The starting design was a 67-residue minibinder that laid its first and third helices against a mostly helical surface of the terminase small subunit from Nocardiaceae.

Target sequence: MTEQTPASGDELAAFYRYKATQAGVILEHDDEVLVEQAAATLDLIAALQRDLDEHGVMLVGATGTAKVNPASVEIRQQRTALAKLTTLVGHRIEVAASGVRPVGNQPGSTRGPYGVETAKRKGTSPNRRRGA

Starting binder sequence: SDDEIELLLDVIEDFVDYLYDEGFNSDEDESIALDKLEEFFEENGLSEDDYDNAAFFVYIYLFTMSQ

The predicted pose of the binder on its target:
């Protein structure tokens, strides 16, 4: 997975078009809009990161007043947007793929819903919750 | 369904908040982040197919943080 991490909007869009092709799914117009929005969002994140790299997370004005760089606030919002877009696009492709294939045989997915949690990897951090 | 999608996206938003609050910012955090994502999904009854899609975002997130 890490070796295939898209670094640009164009690479992200190509990834989803490839994923759809491998699943036998033709992206419809609504799907293409979401893919293009995800690609644009990744490009915006990259641009915001460059601004943060150049100017830092704290800006100091001519009067010596320090404030948070607006890019640091915006980039967090854009990362949340990208997370939702990538998850939604992937979900829509998987649903469309299920319509092409019998239920329970889904390409590229881990199977087996189960309600029993067992010991897996050691060194896991304590479970934390937000918003509760 | 529409309700399942809404739950999925709400969980994703909460997970991104978790990443920020915990300060996940490098490839060394990947295994822990993915384990936590799995916990978020199991706690909310989300499918493993959607987990794989969300895990893809974790790679993008950590990559853009390390640049």
């Amino acid at each position: 997975m890490t070796e295939q991490t898209p670094a640009s909007g164009d690479e992200l869009a190509a990834f989803y078009r490839y994923k759809a092709t491998q699943a036998g799914v033709i992206l419809e117009h609504d799907d293409e809009v979401l893919v293009e929005q995800a690609a644009a969002t990744l490009d915006l994140i990259a641009a915001l990161q460059r601004d943060l790299d150049e100017h830092g997370v704290m800006l100091v004005g001519a009067t010596g007043t320090a404030k948070v760089n607006p890019a640091s606030v915006e980039i967090r919002q854009q990362r949340t947007a990208l997370a939702k877009l990538t998850t939604l696009v992937g979900h829509r492709i998987e649903v469309a793929a299920s319509g092409v294939r019998p239920v329970g045989n889904q390409p590229g997915s881990t199977r087996g819903p189960y309600g029993v949690e067992t010991a897996k990897r050691k060194g896991t951090s304590p479970n934390r919750r937000r918003g509760a | 369904s529409d309700d399942e999608i809404e739950l999925l996206l709400d969980v994703i938003e909460d997970f991104v908040d978790y990443l920020y609050d915990e300060g996940f910012n490098s490839d060394e955090d990947e295994s822990i982040a993915l384990d936590k994502l799995e916990e978020f999904f199991e706690e909310n009854g989300l499918s493993e197919d959607d987990y794989d899609n969300a895990a893809f975002f974790v790679y993008i997130y950590l990559f853009t943080m390390s640049q």

On binder helix 1, Ile5, Leu8, Leu9, Ile12 and Val16 followed the target helix from His91 back to Thr80, while Glu13 and Asp17 formed salt bridges with target Lys84 and Arg76. On binder helix 3, Phe57 sat against target Arg79, Leu82 and Ala83, and Phe56 and Phe63 met the target's N-terminal region. All structures and outcomes here were computed rather than measured, so every effect on binding is a prediction.

The first variant, Glu22Asp + Phe57Glu, made the modelled interaction much weaker. Binder residue 57 left target Arg79, Leu82 and Ala83 for Thr86, Thr87 and a hydrogen bond to Tyr16. Since residue 22 had no lasting contact in either form, replacing a large hydrophobic ring with a carboxylate was the likelier cause.

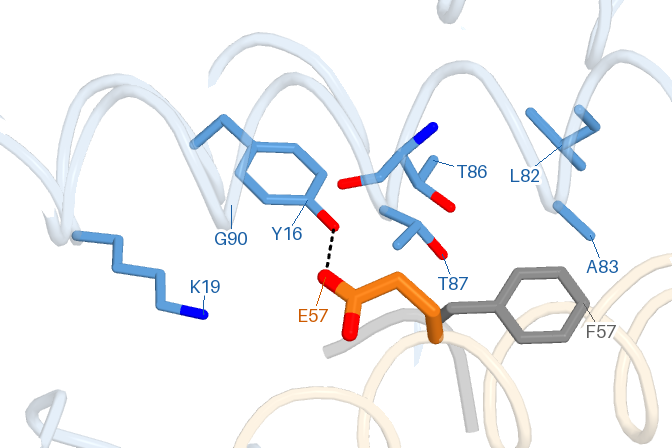
Phe57Glu, with the old side chain gray, the new one orange and target residues, including Tyr16, Leu82 and Thr86, blue. Only one of the repeated predictions is pictured each time, with dashes for its possible hydrogen bonds; the discussion ignores those that don't recur across predictions.

Asp21Asn + Asp49Glu + Thr64Glu was predicted to be harmless relative to the start. Binder Glu64 replaced threonine's hydrogen bonding to target Arg79 with a salt bridge and lost target Ile45. Binder residue 49 moved off target Gln106 to rest against Glu94, and residue 21 stayed peripheral. Gains and losses may have cancelled.

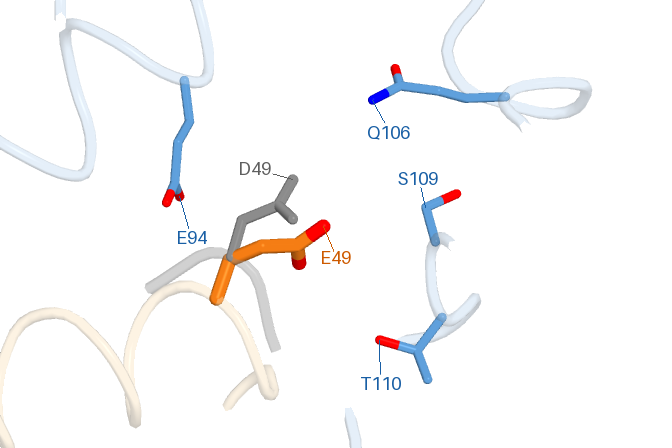
Asp49Glu beside target Glu94, Gln106, Ser109 and Thr110.

With Glu30Leu + Ile32Glu + Glu39Asp, the modelled interaction was essentially unchanged. All three lay on binder helix 2, and only the original Glu30 even grazed the target, at Thr2. That probably explains why such large changes in polarity were tolerated.

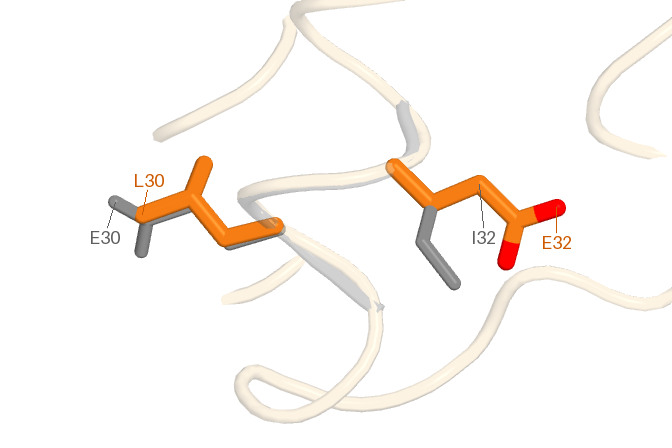
Glu30Leu and Ile32Glu, with the old binder laid onto the new pose.

Asp49Thr + Phe56Leu left predicted binding about where it was. Binder Leu56 still reached target Pro6, Phe15 and Tyr16, though no longer Leu12, and Thr49 rested against target Glu94 without the old bond to Gln106. Position 56 apparently did not need an aromatic ring.

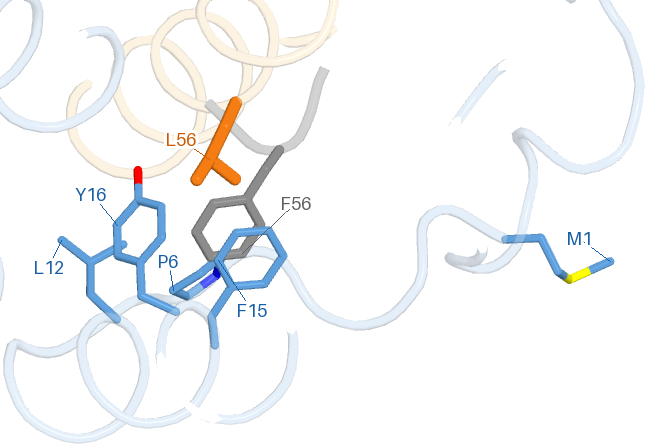
Phe56Leu among target Pro6, Leu12, Phe15 and Tyr16.

Val16Ile + Asn53Leu was predicted to weaken binding greatly. Binder Leu53 lay against target Gly90 and His91 but could not reproduce asparagine's hydrogen bond to the Gly90 backbone. The bulkier residue 16 moved from target Thr80 to Ala83, and binder Tyr20 lost target Arg79. Either mutation could have spoiled the fit.

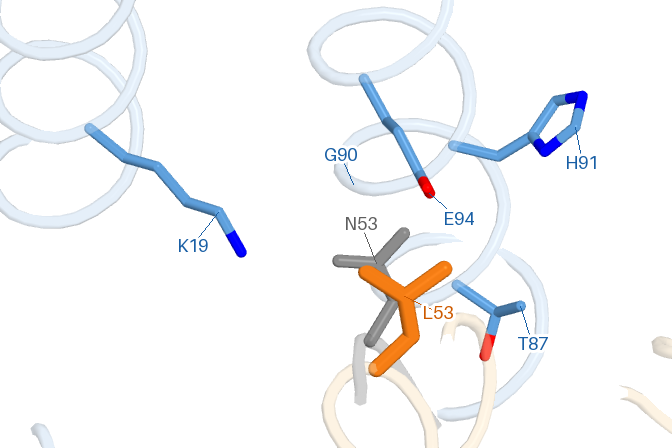
Asn53Leu near target Thr87, Gly90, His91 and Glu94.

Glu42Gly + Glu43Tyr + Phe56Asp came out about neutral in the model. The two helix 2 positions stayed off the target. Binder Asp56 kept only target Phe15 from the ring's former neighbours, but it gained a salt bridge to target Lys19, which also hydrogen-bonded to binder Asn53. These polar contacts plausibly offset the lost hydrophobic ones.

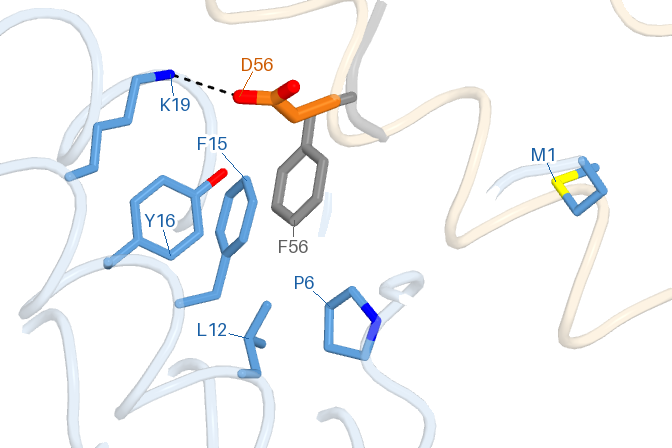
Phe56Asp with target Leu12, Phe15, Tyr16 and Lys19.

After Leu8Tyr + Glu48Ile, the modelled interface deteriorated sharply. Binder Leu8 had rested on target Thr87 and His91, whereas tyrosine only skimmed Thr87, and binder Asp50 lost its hydrogen bond to His91. Residue 48 had little contact to lose, which suggests that the larger ring fitted poorly at position 8.

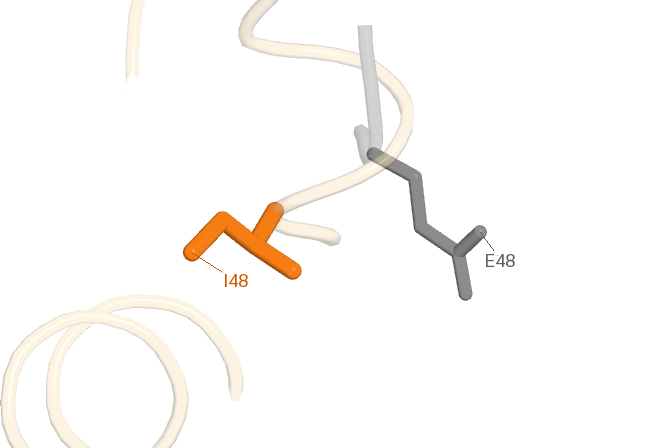
Glu48Ile, with the old binder superimposed on the new pose.

The modelled interaction got weaker with Leu9Asn + Asp49His. Binder Asn9 still touched target Lys84, His49 moved from target Gln106 onto Glu94, and binder Asn53 lost its bond to the target backbone. Other variants had tolerated losing Gln106, so a polar amide in helix 1's hydrophobic face is the more plausible cause.

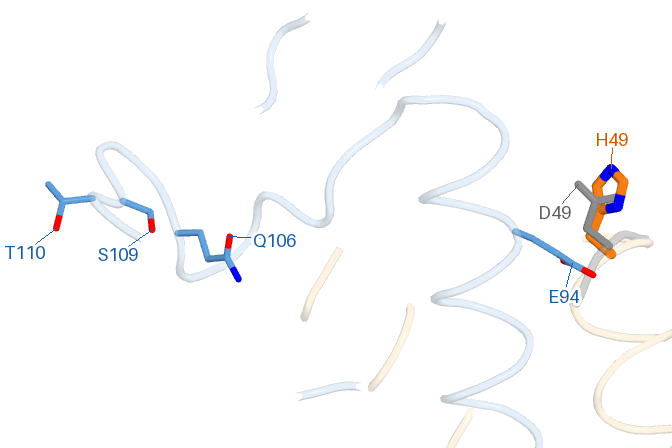
Asp49His alongside target Glu94 and Gln106.

Tyr20Trp + Glu38Leu + Glu42Pro was predicted to be harmful. Binder Trp20 kept target Arg76 and picked up Ile75, but gave up tyrosine's contact and hydrogen bond with target Arg79. The other two positions hardly engaged the target, although a proline could have disturbed binder helix 2 itself.

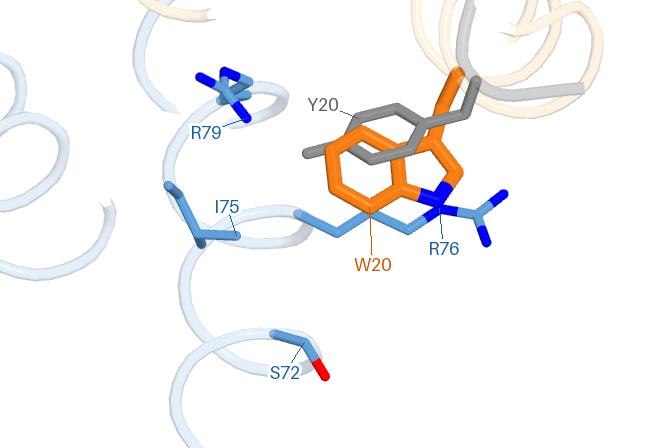
Tyr20Trp next to target Ser72, Ile75, Arg76 and Arg79.

Ala54Val + Phe63Lys was predicted to strengthen binding, and it replaced the start as the best design so far. Binder Val54 settled against target Thr87, which alanine had scarcely reached. Lys63 kept the contacts with target Thr5 and Ala7 and added a hydrogen bond to the Thr5 backbone. A long side chain ending in a donor suits a loop with free carbonyls, but either mutation could have supplied the gain. Both were carried forward.

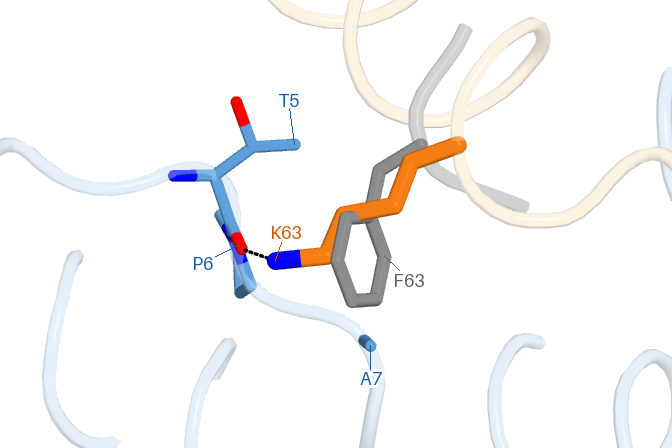
Phe63Lys by target Thr5, Pro6 and Ala7.

On that new background, Glu38Lys + Glu48Gln + Ser66Ala made no appreciable difference to predicted binding. Binder Glu48 had only brushed target Arg121 and Gly123, and none of the new side chains made a persistent contact. Even a charge reversal seemed acceptable away from the interface.

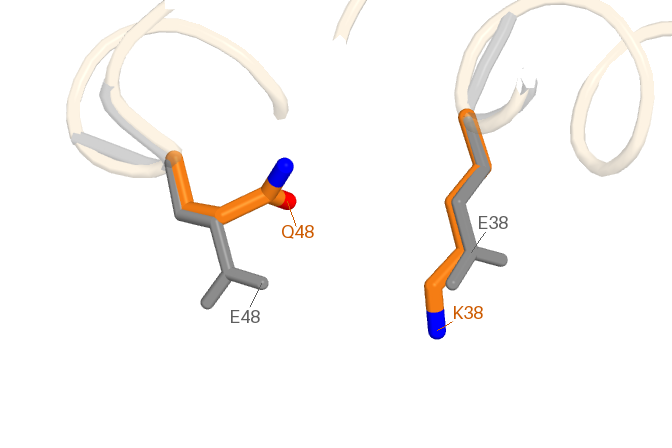
Glu38Lys and Glu48Gln, with the old binder overlaid on the new pose.

Asp21Ala + Phe57Ile left the modelled interaction far weaker than in the best design so far. Binder Asp21 had by then formed a salt bridge with target Arg76, which alanine removed. Ile57 retained target Ala83 but lost Arg79 and Leu82. Both binding helices gave something up, so the cost may have been shared.

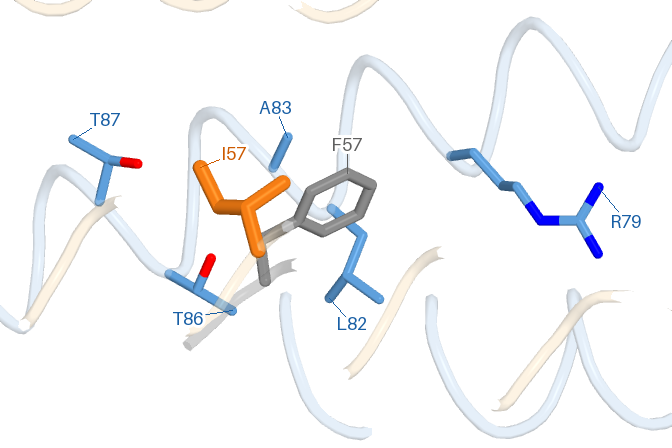
Phe57Ile facing target Arg79, Leu82 and Ala83.

Glu48Asp + Phe57Leu was predicted to be very harmful. Binder Leu57 touched target Ala83 and Thr86, again losing Arg79 and Leu82, while residue 48 shed only glancing contacts. Hydrophobicity alone therefore seemed insufficient at position 57, where the reach and flat face of phenylalanine probably mattered.

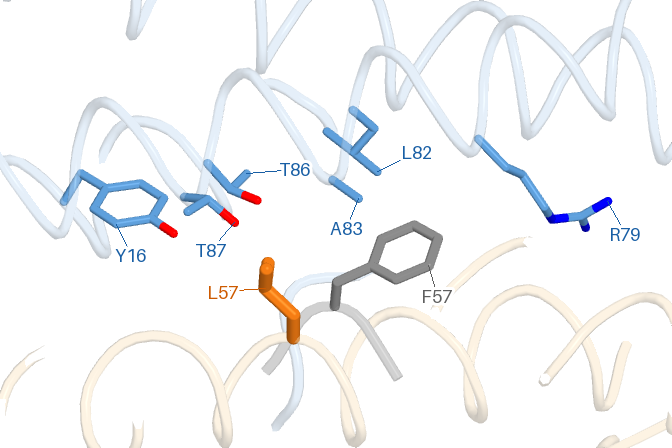
Phe57Leu amid target Arg79, Leu82, Ala83 and Thr86.

With Ile5Val + Glu13Phe, the modelled interface deteriorated markedly. The shorter binder Val5 made only faint contact with target His91 and Leu88. Phe13 stayed against target Thr80 but had no charge to pair with Lys84. The lost salt bridge, the looser end of helix 1, or both could account for the result.

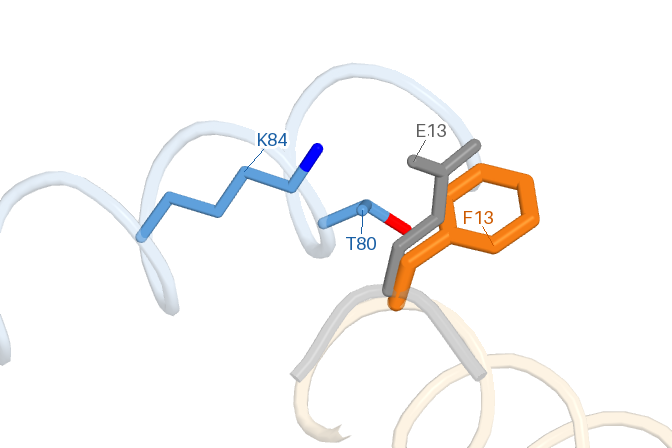
Glu13Phe with target Thr80 and Lys84.

Val16Thr + Tyr20Trp weakened the modelled interaction. Threonine resembles valine in shape but swaps a methyl for a hydroxyl, and binder residue 16 now sat only loosely against target Thr80. Trp20 once more exchanged target Arg79 for Ile75. That looks like a poor trade, although tryptophan was never tried alone.

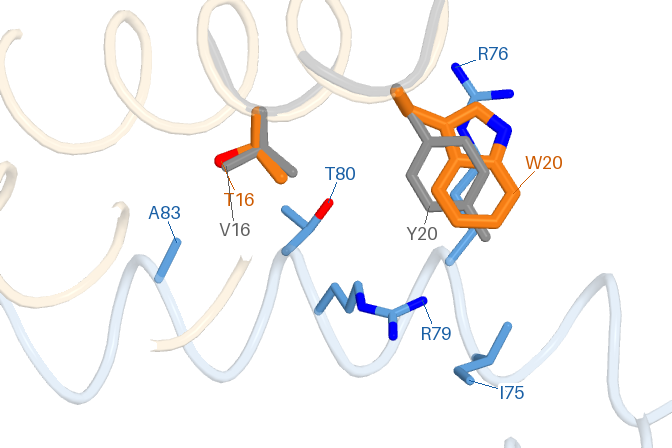
Tyr20Trp and Val16Thr near target Ile75, Arg76, Arg79 and Thr80, with the old binder laid onto the new pose.

For Asn53Thr + Thr64Val, the prediction was a large loss of binding. Binder Thr53 remained beside target Thr87 and Gly90 but lacked the hydrogen bond that asparagine made to Glu94 in this background. Residue 64 lost its backbone hydrogen bond to target Arg79. The effects appeared to spread as the binder shifted, with its Ile12 and Val54 leaving target Thr87 and its Phe57 leaving Arg79.

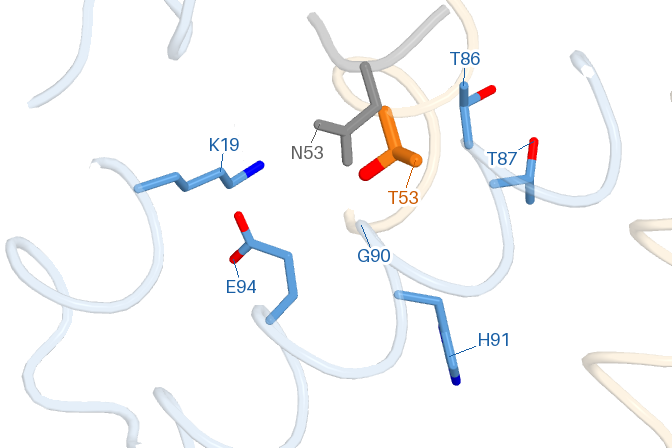
Asn53Thr close to target Thr87, Gly90 and Glu94.

Leu8Trp + Leu9Met was predicted to weaken binding substantially. Binder Trp8 found no stable partner in place of target Thr87, and Met9 kept target Lys84 but lost Leu88. As with tyrosine earlier, a large ring at position 8 made less contact than leucine, hinting that shape mattered more than bulk.

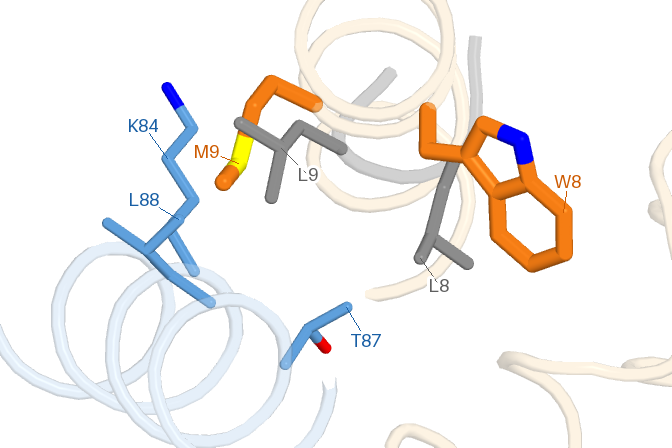
Leu9Met and Leu8Trp opposite target Lys84, Thr87 and Leu88.

Glu13Met + Phe57Ile + Tyr61Leu gave a much weaker modelled interaction. Binder Met13 touched target Lys84 without a salt bridge, and Ile57 lay against target Ala83, Thr86 and Thr87, away from Arg79 and Leu82. Leu61 preserved contact with target Arg79, but binder Asp21 lost its bridge to Arg76. The losses at positions 13 and 57 echoed earlier variants, though their shares cannot be separated.

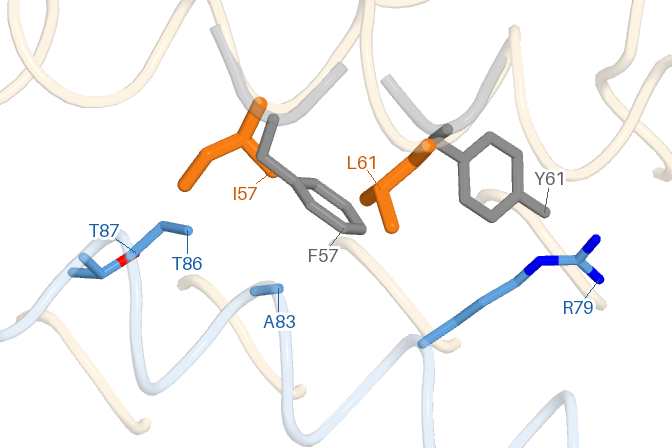
Phe57Ile and Tyr61Leu with target Arg79, Ala83, Thr86 and Thr87, the old binder overlaid on the new pose.

With Asp27Glu + Lys63Arg + Thr64Asp, the modelled interface improved, and all three mutations were kept. Binder Arg63 hydrogen-bonded to the backbone of target Thr5 and Pro6 and to the Thr5 side chain, while staying against Ala7. Asp64 lost the backbone bond to target Arg79, leaving only light contacts, and residue 27 remained off the target. Arginine's broad, donor-rich guanidinium group is the most plausible source of the gain, though no variant isolated it.

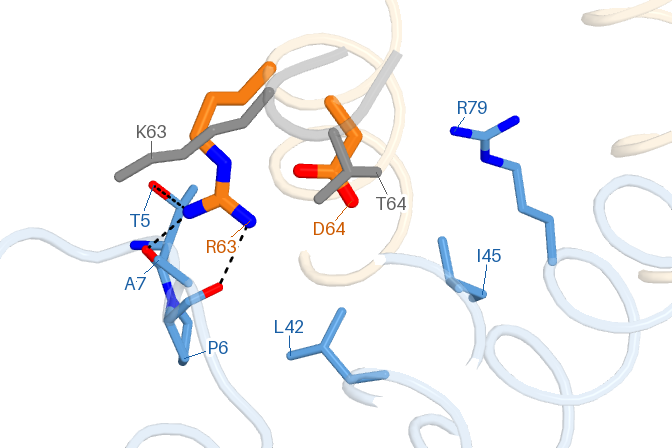
Lys63Arg and Thr64Asp with target Thr5, Pro6, Ala7, Leu42, Ile45 and Arg79.

The best design overall carried Asp27Glu + Ala54Val + Phe63Arg + Thr64Asp. Its modelled interaction was far stronger than that of the start, and its interface was predicted with confidence.

Final binder sequence: SDDEIELLLDVIEDFVDYLYDEGFNSEEDESIALDKLEEFFEENGLSEDDYDNVAFFVYIYLRDMSQ

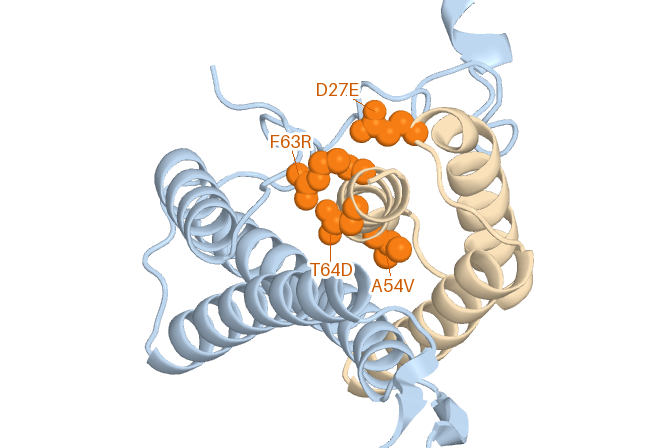
The whole final complex, with the target pale blue, the binder pale orange and side chains that differ from the start as orange spheres.

Against this target, the predictions favor an aliphatic stripe on binder helix 1, with Ile5, Leu8, Leu9, Ile12 and Val16 lying along the target helix between Thr80 and His91. Beside it they favor acids, with binder Glu13 pairing with target Lys84, and Asp17 and Asp21 with target Arg76, against which binder Tyr20 also rested. On binder helix 3, they favor phenylalanine at 57 for target Arg79, Leu82 and Ala83, and a hydrogen-bonding asparagine at 53 near target Gly90 and Glu94. The improved variants also point to valine at 54 for target Thr87 and a long hydrogen-bond donor at 63, preferably arginine, for the target's Thr5 to Ala7 loop.

Because mutations always came in groups, the things to avoid are inferences. The best supported are replacing binder Phe57, even with another hydrophobic residue, putting large aromatics at 8, removing the charge at 13, and exchanging Asn53 for leucine or threonine. Tryptophan at 20 and changes at 9 or 16 also appeared only in variants with weaker predicted binding. Binder positions 49 and 56 and several sites on helix 2 looked more forgiving, so the predictions leave the most freedom there.